The target is the flagellar FliJ protein from Bacillota.

Target sequence: MKFKFRLEKVLRVRRLEEDQTRHRLLHRQQELREAEEHLQSLQVQRQDVVAFGHSQPDVQLRAAMYKYLERLDGRIDRQRQVVSDRQEKLAQAKAQWLAARQRREVLENLREKRYDEYRLEQQRAEQKSLDEMGSRVRA

Starting nanobody, numbered sequentially along the chain: QVQLQESGGGLVQAGGSLRLSCAASGNTSSIRYIGWYRQAPGKEREFVAAIFWAGGILYADSVKGRFTISRDNAKNTVYLQMNSLKPEDTAVYYCASVGNGYWGQGTQVTVSS

Folding the sequences together gives this model.
């Protein structure tokens, strides 16, 4: 007595696809975290330089500070674009993973339904065989 | 409290190089930056370079391209590499954490022509 699920090979492919998309999703999450950390480090650099220069009377120091801050603001703007790009890629990877998970779940549920039907059919066949043996007499 | 100690000064010919060190000791967790300043005889103390723990580096225009500031976190030490030295670089060099009010005692740098 052997259960055979007609779509078993398709289910294996769906499990692999879900696993692949899950790994891509985790990679995109890490990329976003790294980009956010870099942006925060640039913002902390900006705060430190501003705080340092707040009450400094030296004109040449303030000039150097403002030139540095102008370049740093450009780097911050570019890093904000990087974060935005990573957010888009994460959203795409999440959508792909959710779709792959749903496709796999549909087939898992179908397989479970077919197995329950198979099990009931085996129970009926076993009871029918026992009933036929018990009705045979004598002989 | 924080203590700052400069070293590495000396006499050098024009075009030469020196590396100054600023060693920090005591409660160094409060330091967010170290700056180098210099004072020539008869002149006001002037800014040379600063390094921020978060990564910012500033240079005065008069030393940009010739001096390099760096930090060794393991030793709590900031360095000022001075290349292409000129007689006008002659001064007493101080390291400082100015926001905290901490200054070193200074190290003399003399550049002969």
């Amino acid at each position: 007595m052997k259960f055979k699920f007609r779509l078993e090979k398709v289910l294996r492919v769906r499990r692999l696809e879900e696993d692949q998309t899950r790994h891509r999703l985790l990679h995109r999450q890490q990329e976003l975290r790294e980009a956010e950390e870099h942006l925060q480090s640039l913002q902390v650099q900006r705060q430190d330089v501003v705080a340092f220069g707040h009450s400094q009377p030296d004109v040449q120091l303030r000039a150097a500070m403002y030139k540095y801050l102008e370049r740093l603001d450009g780097r911050i703007d570019r890093q904000r674009q990087v974060v935005s790009d990573r957010q888009e890629k994460l959203a795409q990877a999440k959508a792909q993973w959710l779709a792959a998970r749903q496709r796999r779940e549909v087939l898992e549920n179908l397989r479970e339904k077919r197995y329950d039907e198979y099990r009931l059919e085996q129970q009926r066949a076993e009871q029918k065989s026992l009933d036929e043996m018990g009705s045979r007499v004598r002989a | 409290q924080v203590q700052l100690q400069e070293s590495g000064g000396g006499l050098v010919q024009a075009g030469g190089s020196l590396r100054l060190s600023c060693a920090a000791s005591g409660n160094t967790s409060s330091i967010r930056y170290i700056g180098w300043y210099r004072q020539a005889p008869g002149k006001e103390r002037e800014f040379v370079a600063a390094i921020f723990w978060a990564g910012g580096i500033l240079y005065a225009d008069s030393v940009k391209g010739r001096f390099t500031i760096s930090r060794d976190n393991a030793k709590n030490t900031v360095y000022l590499q001075m290349n292409s030295l000129k007689p006008e670089d002659t001064a007493v060099y101080y390291c400082a954490s100015v926001g905290n009010g901490y200054w070193g005692q200074g190290t003399q740098v003399t550049v002969s022509s």

Every structure and binding outcome here is a computational prediction, not a measurement.

## Trial 1

R32K+A54S+V98D: predicted affinity goes up. In CDR2, A54 packs on target Q45 and makes a backbone hydrogen bond to it. S54 keeps the packing but hydrogen bonds to target D48, a good partner for a hydroxyl. CDR1's R32 loses its salt bridge to D48 on becoming lysine, and CDR3's V98, which grazes target Q56, has no steady contact as aspartate. No single edit can take the credit, and all three enter the new reference.

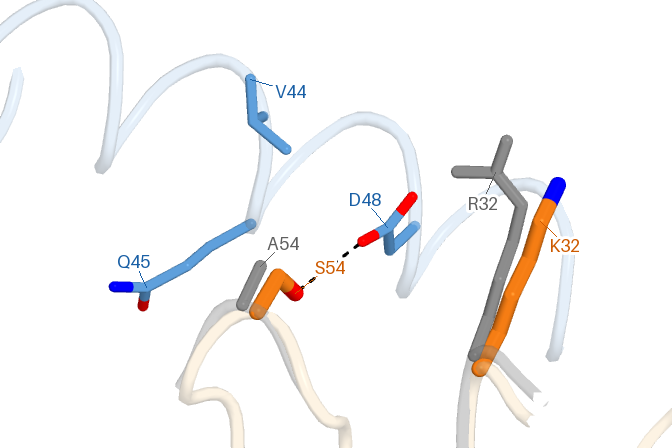
A54S and R32K near target V44, Q45 and D48, with old side chains gray, new ones orange and target residues blue. Throughout, dashed lines are the polar contacts of just the one model drawn; only those that persist from model to model count as bonds in the text.

## Trial 2

The bottom line on A50R+I57L+Y59F, all in CDR2, is poorer predicted binding. R50 packs on target F52, which alanine only brushes, while positions 57 and 59 remain marginal contacts with target Y68 and A64. Framework F47 loses its backbone hydrogen bond to target D58, and binder L58 comes off target F52. The long, charged arginine may disturb this hydrophobic patch, but it isn't tested alone.

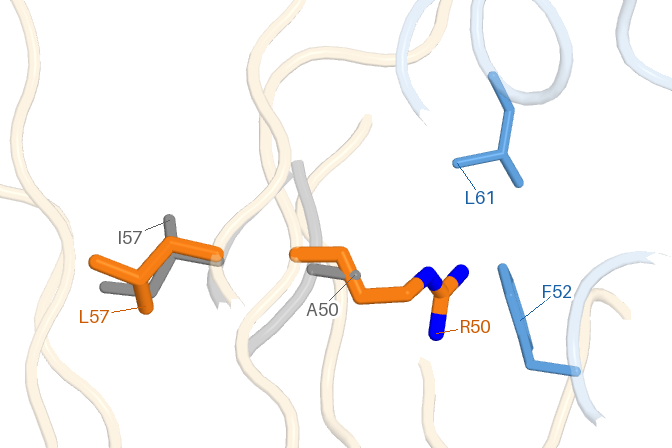
A50R and I57L with target F52 and L61.

## Trial 3

The G55I substitution sharply reduces predicted affinity. This CDR2 glycine hardly reaches target Q45, yet with isoleucine the nanobody cannot be placed reliably. The loop may need glycine's backbone freedom or lack room for a side chain.

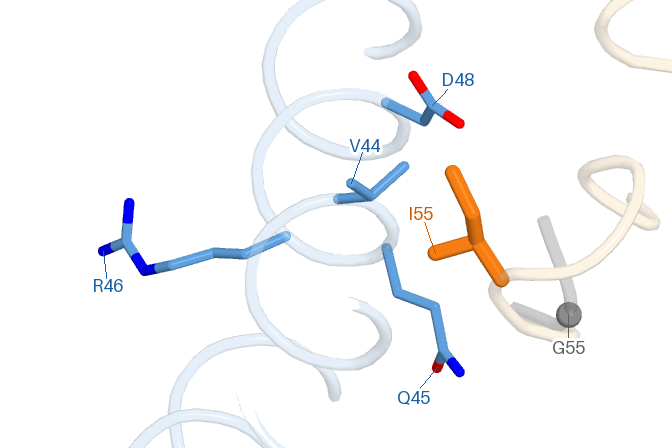
G55I laid onto the reference pose, beside target V44, Q45, R46 and D48.

## Trial 4

With F52P, predicted affinity is far down. The binder's F52, in CDR2, rests against target D48, V49 and F52, whereas the proline variant has no convincing binding mode. Proline removes a backbone NH and restricts the chain, so it may distort the loop.

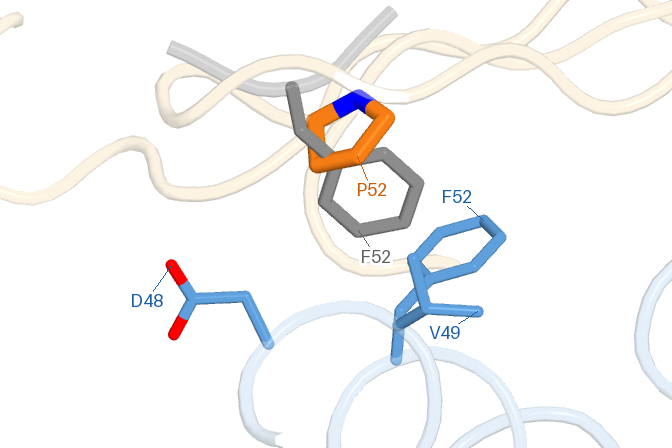
Binder F52P with target D48, V49 and F52.

## Trial 5

A50V leaves predicted binding essentially unaffected. Valine turns a glancing contact with target F52 into proper packing. A small hydrophobic group apparently fits but brings no clear benefit, so the reference keeps A50.

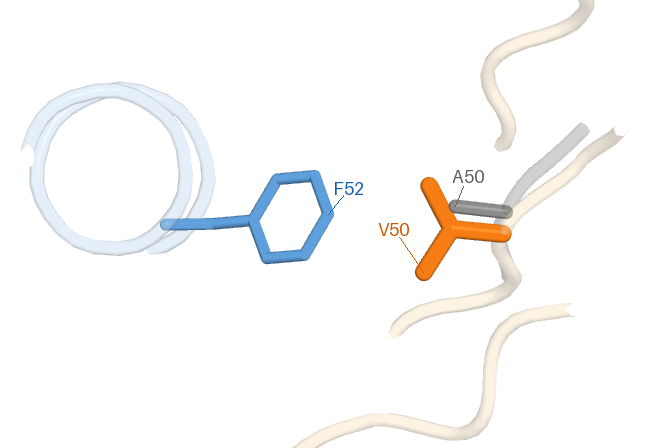
A50V beside target F52.

## Trial 6

The Y33M+F52L+L58I combination greatly reduces modelled affinity. In the reference, all three binder residues pack on target F52, with CDR1's Y33 joining the two from CDR2. L58 also covers target V49, M65 and Y68. The replacements are hydrophobic, yet no dependable pose emerges. Shape probably matters here, though the loss can't be pinned on one edit.

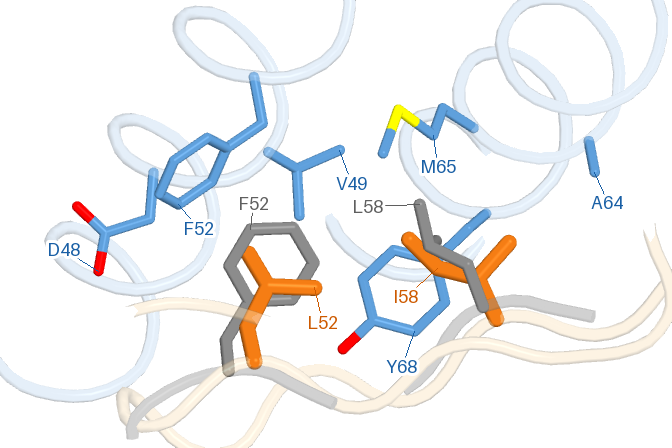
Binder L58I and F52L with target D48, V49, F52, A64, M65 and Y68.

## Trial 7

G56P+L58D+Y59P: predicted affinity drops steeply, and the complex no longer models with confidence. G56 only skims target Q45 and Y68, and Y59 skims target A64, but two prolines could reshape CDR2. Aspartate also puts a charge where L58 meets a hydrophobic surface. Either could be responsible.

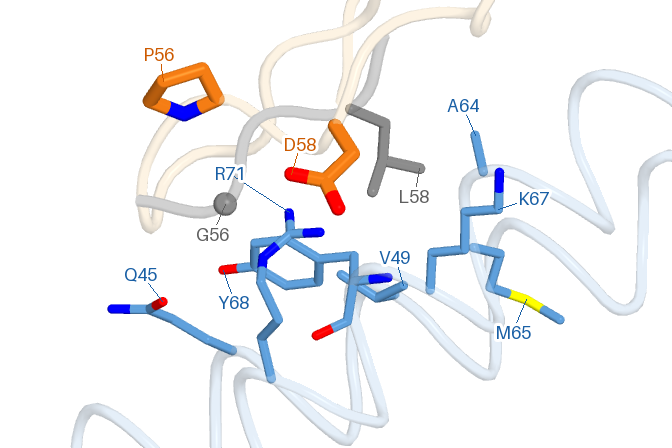
L58D and G56P laid onto the reference pose, near target Q45, V49, A64, M65, K67, Y68 and R71.

## Trial 8

For L58F, the verdict is much poorer predicted binding. Leucine's packing on target V49, F52, M65 and Y68 gives way to an uncertain pose. Since this edit comes alone, it suggests that hydrophobicity isn't enough and that a rigid ring fits badly here.

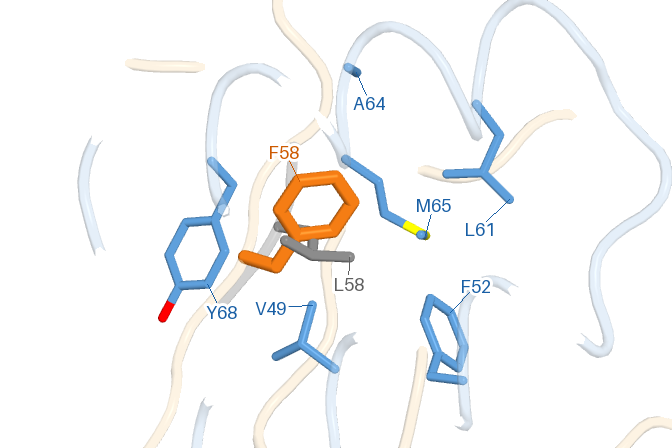
L58F among target V49, F52, L61, A64, M65 and Y68.

## Trial 9

The S54K+G55E+Y59N combination reduces predicted affinity. E55 gains a salt bridge to target R75, but K54 gives up serine's hydrogen bond to target D48 and most of its contact with Q45. Binder F52 also comes off D48, while position 59 still just brushes target A64. The new charge pair apparently doesn't repay those losses.

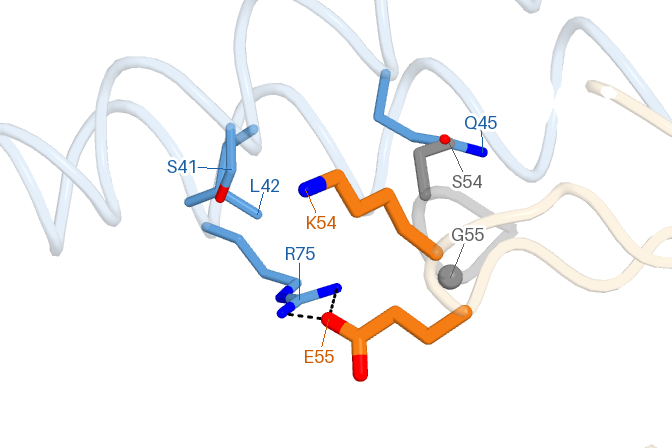
S54K and G55E near target S41, L42, Q45 and R75, with the reference binder laid onto the new pose.

## Trial 10

With Y33G, predicted affinity is up. Glycine gives up tyrosine's packing on target F52, and binder L58 loses that contact too. However, S54 gains packing on target V44 and a backbone hydrogen bond to Q45, and framework K64 moves away from the like-charged target R71. Removing the ring may let the nanobody settle more comfortably. This becomes the reference.

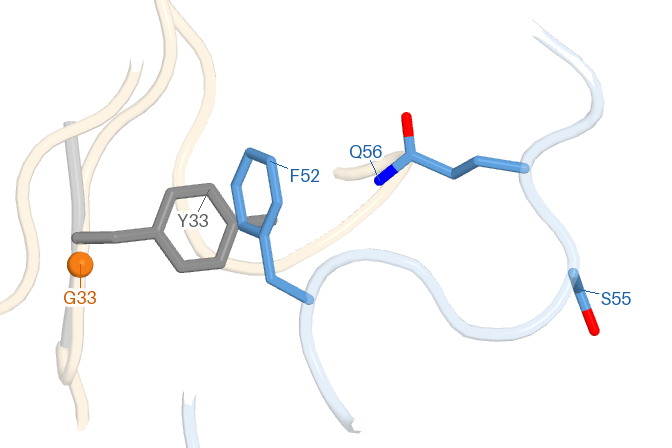
Y33G near target F52, S55 and Q56.

## Trial 11

F52V comes out with improved predicted binding. Valine keeps the contacts with target D48 and F52 but not V49. Binder K32 now forms a salt bridge with D48, and framework Y37 trades its hydrogen bond to target Q56 for packing. F47 gains packing on target A64 and loses it on D58, while S54 leaves V44. A compact side chain seems to allow better seating without proline's backbone constraint. V52 joins the reference.

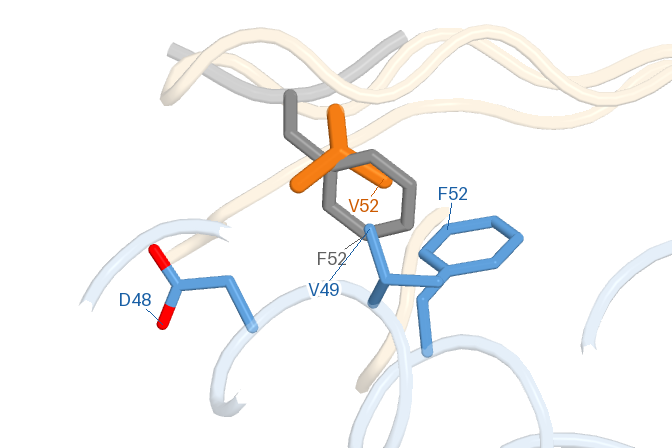
Binder F52V with target D48, V49 and F52.

## Trial 12

The K32D substitution strongly reduces predicted affinity. Lysine's salt bridge to target D48 disappears, and aspartate finds no steady partner, probably because the two acids repel. The damage spreads to CDR2, where S54 shifts its packing from target Q45 to D48 and G55 loses a backbone hydrogen bond to target Y68.

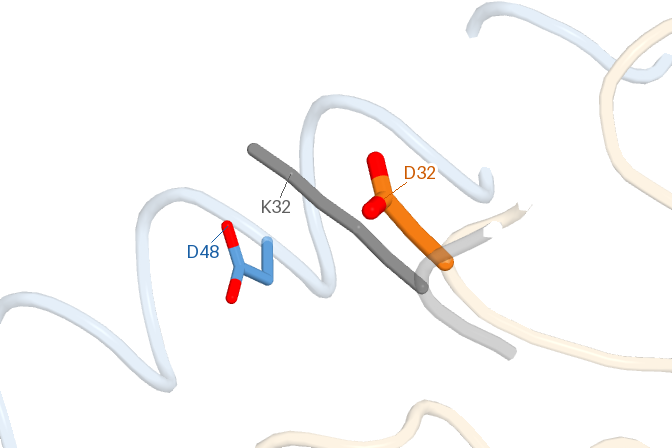
K32D and target D48.

## Trial 13

A50W: predicted affinity falls a long way. A50 by now packs on target F52, and tryptophan extends that contact to target L61. But F47 comes off target A64, and G55 loses its hydrogen bond to Y68. Given that valine was tolerated earlier, the large ring probably wedges the surfaces apart.

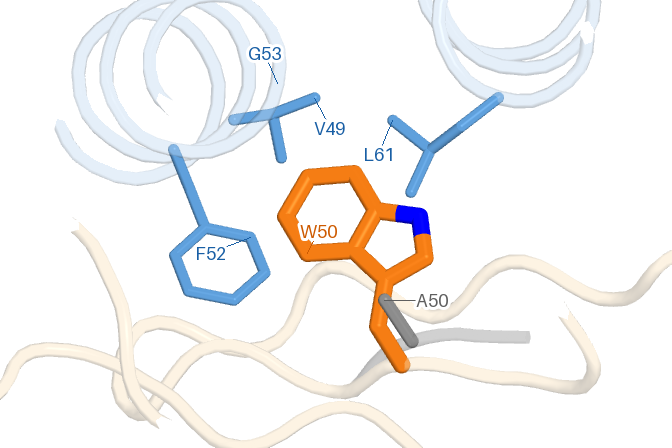
A50W among target V49, F52, G53 and L61.

## Trial 14

The upshot of K32R is about the same predicted binding. Arginine keeps the salt bridge to target D48 and adds packing on D48 and A51, to no clear advantage. The charge seems to matter more than which residue supplies it, and K32 stays.

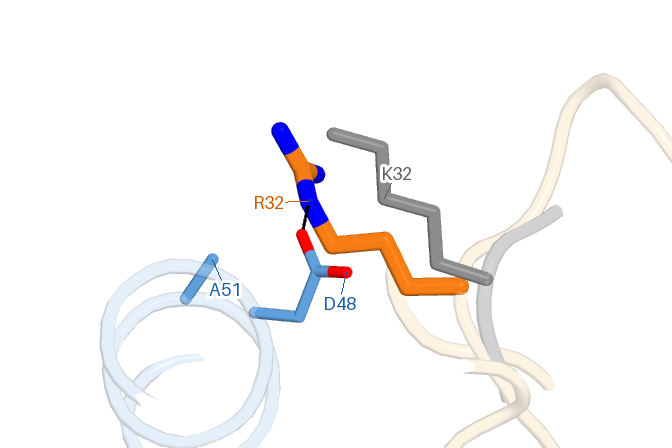
K32R with target D48 and A51.

## Trial 15

The L58Y substitution is predicted to weaken binding severely. Leucine now packs on target A64, M65 and Y68, whereas tyrosine keeps only M65 and adds L61. Binder F47 loses its backbone hydrogen bond to target D58 and its packing on Q60 and A64. As with phenylalanine, an aromatic ring looks like the wrong shape.

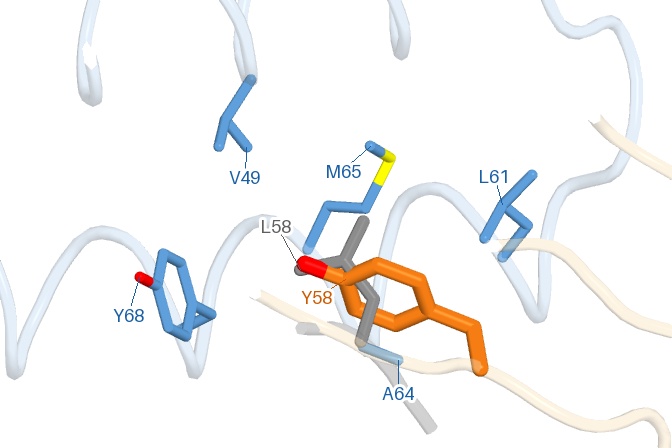
L58Y among target V49, L61, A64, M65 and Y68.

## Trial 16

With G35A+G55K+D98I, predicted affinity is down. CDR1's A35 packs on target F52, which glycine only grazes, and I98 packs there as D98 already does. F47 and L58 also gain contact with that ring. However, K55 lacks glycine's backbone hydrogen bond to target Y68, K32 loses its salt bridge, and Y37 and F47 come off target Q56 and A64, respectively. Extra hydrophobic contact apparently doesn't compensate, though the edits can't be separated.

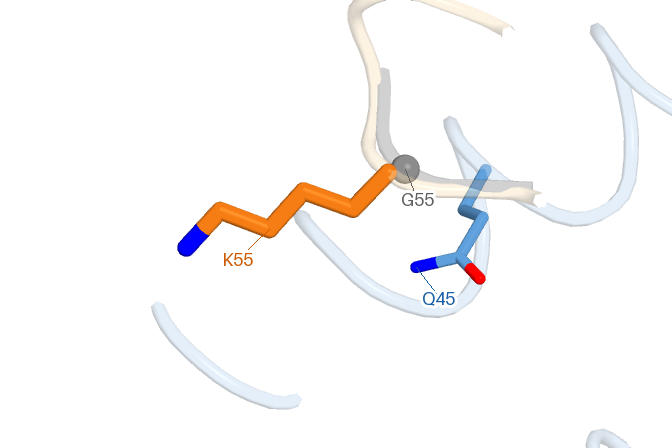
G55K near target Q45.

## The best design and what FliJ wants

The best design comes from trial 11 and carries R32K+Y33G+F52V+A54S+V98D. Its predicted binding is far better than the start's, with a moderately confident interface.

Final sequence: QVQLQESGGGLVQAGGSLRLSCAASGNTSSIKGIGWYRQAPGKEREFVAAIVWSGGILYADSVKGRFTISRDNAKNTVYLQMNSLKPEDTAVYYCASDGNGYWGQGTQVTVSS

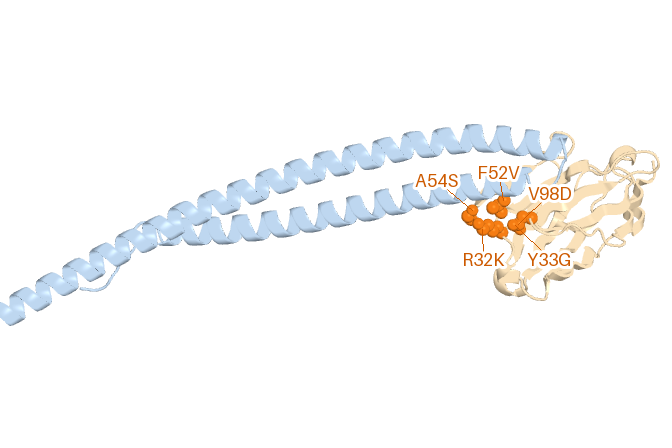
The final complex, with the target pale blue, the binder pale orange and side chains that differ from the start as orange spheres.

The predictions favor compact binder residues around target F52: glycine at 33, alanine or valine at 50, and valine at 52. Binder 58 does best as leucine, against target A64, M65 and Y68. Near target D48 and Q45, they favor lysine or arginine at 32 and a small hydrogen-bonding serine at 54, though serine is never tested alone. Glycine at 55 bonds to target Y68 through its backbone, and every variant replacing it fares worse.

The framework carries much of the rest. F47 meets target D58, Q60, L61 and A64, Y37 and W103 pack on target Q56, and E46 and D61 pair with target Q60 and K67, respectively. These positions are never varied.

The models argue against an acid at 32, tryptophan at 50, aromatics at 58 and proline at 52. They also argue against adding contacts at the expense of the hydrogen bonds made by F47 and G55.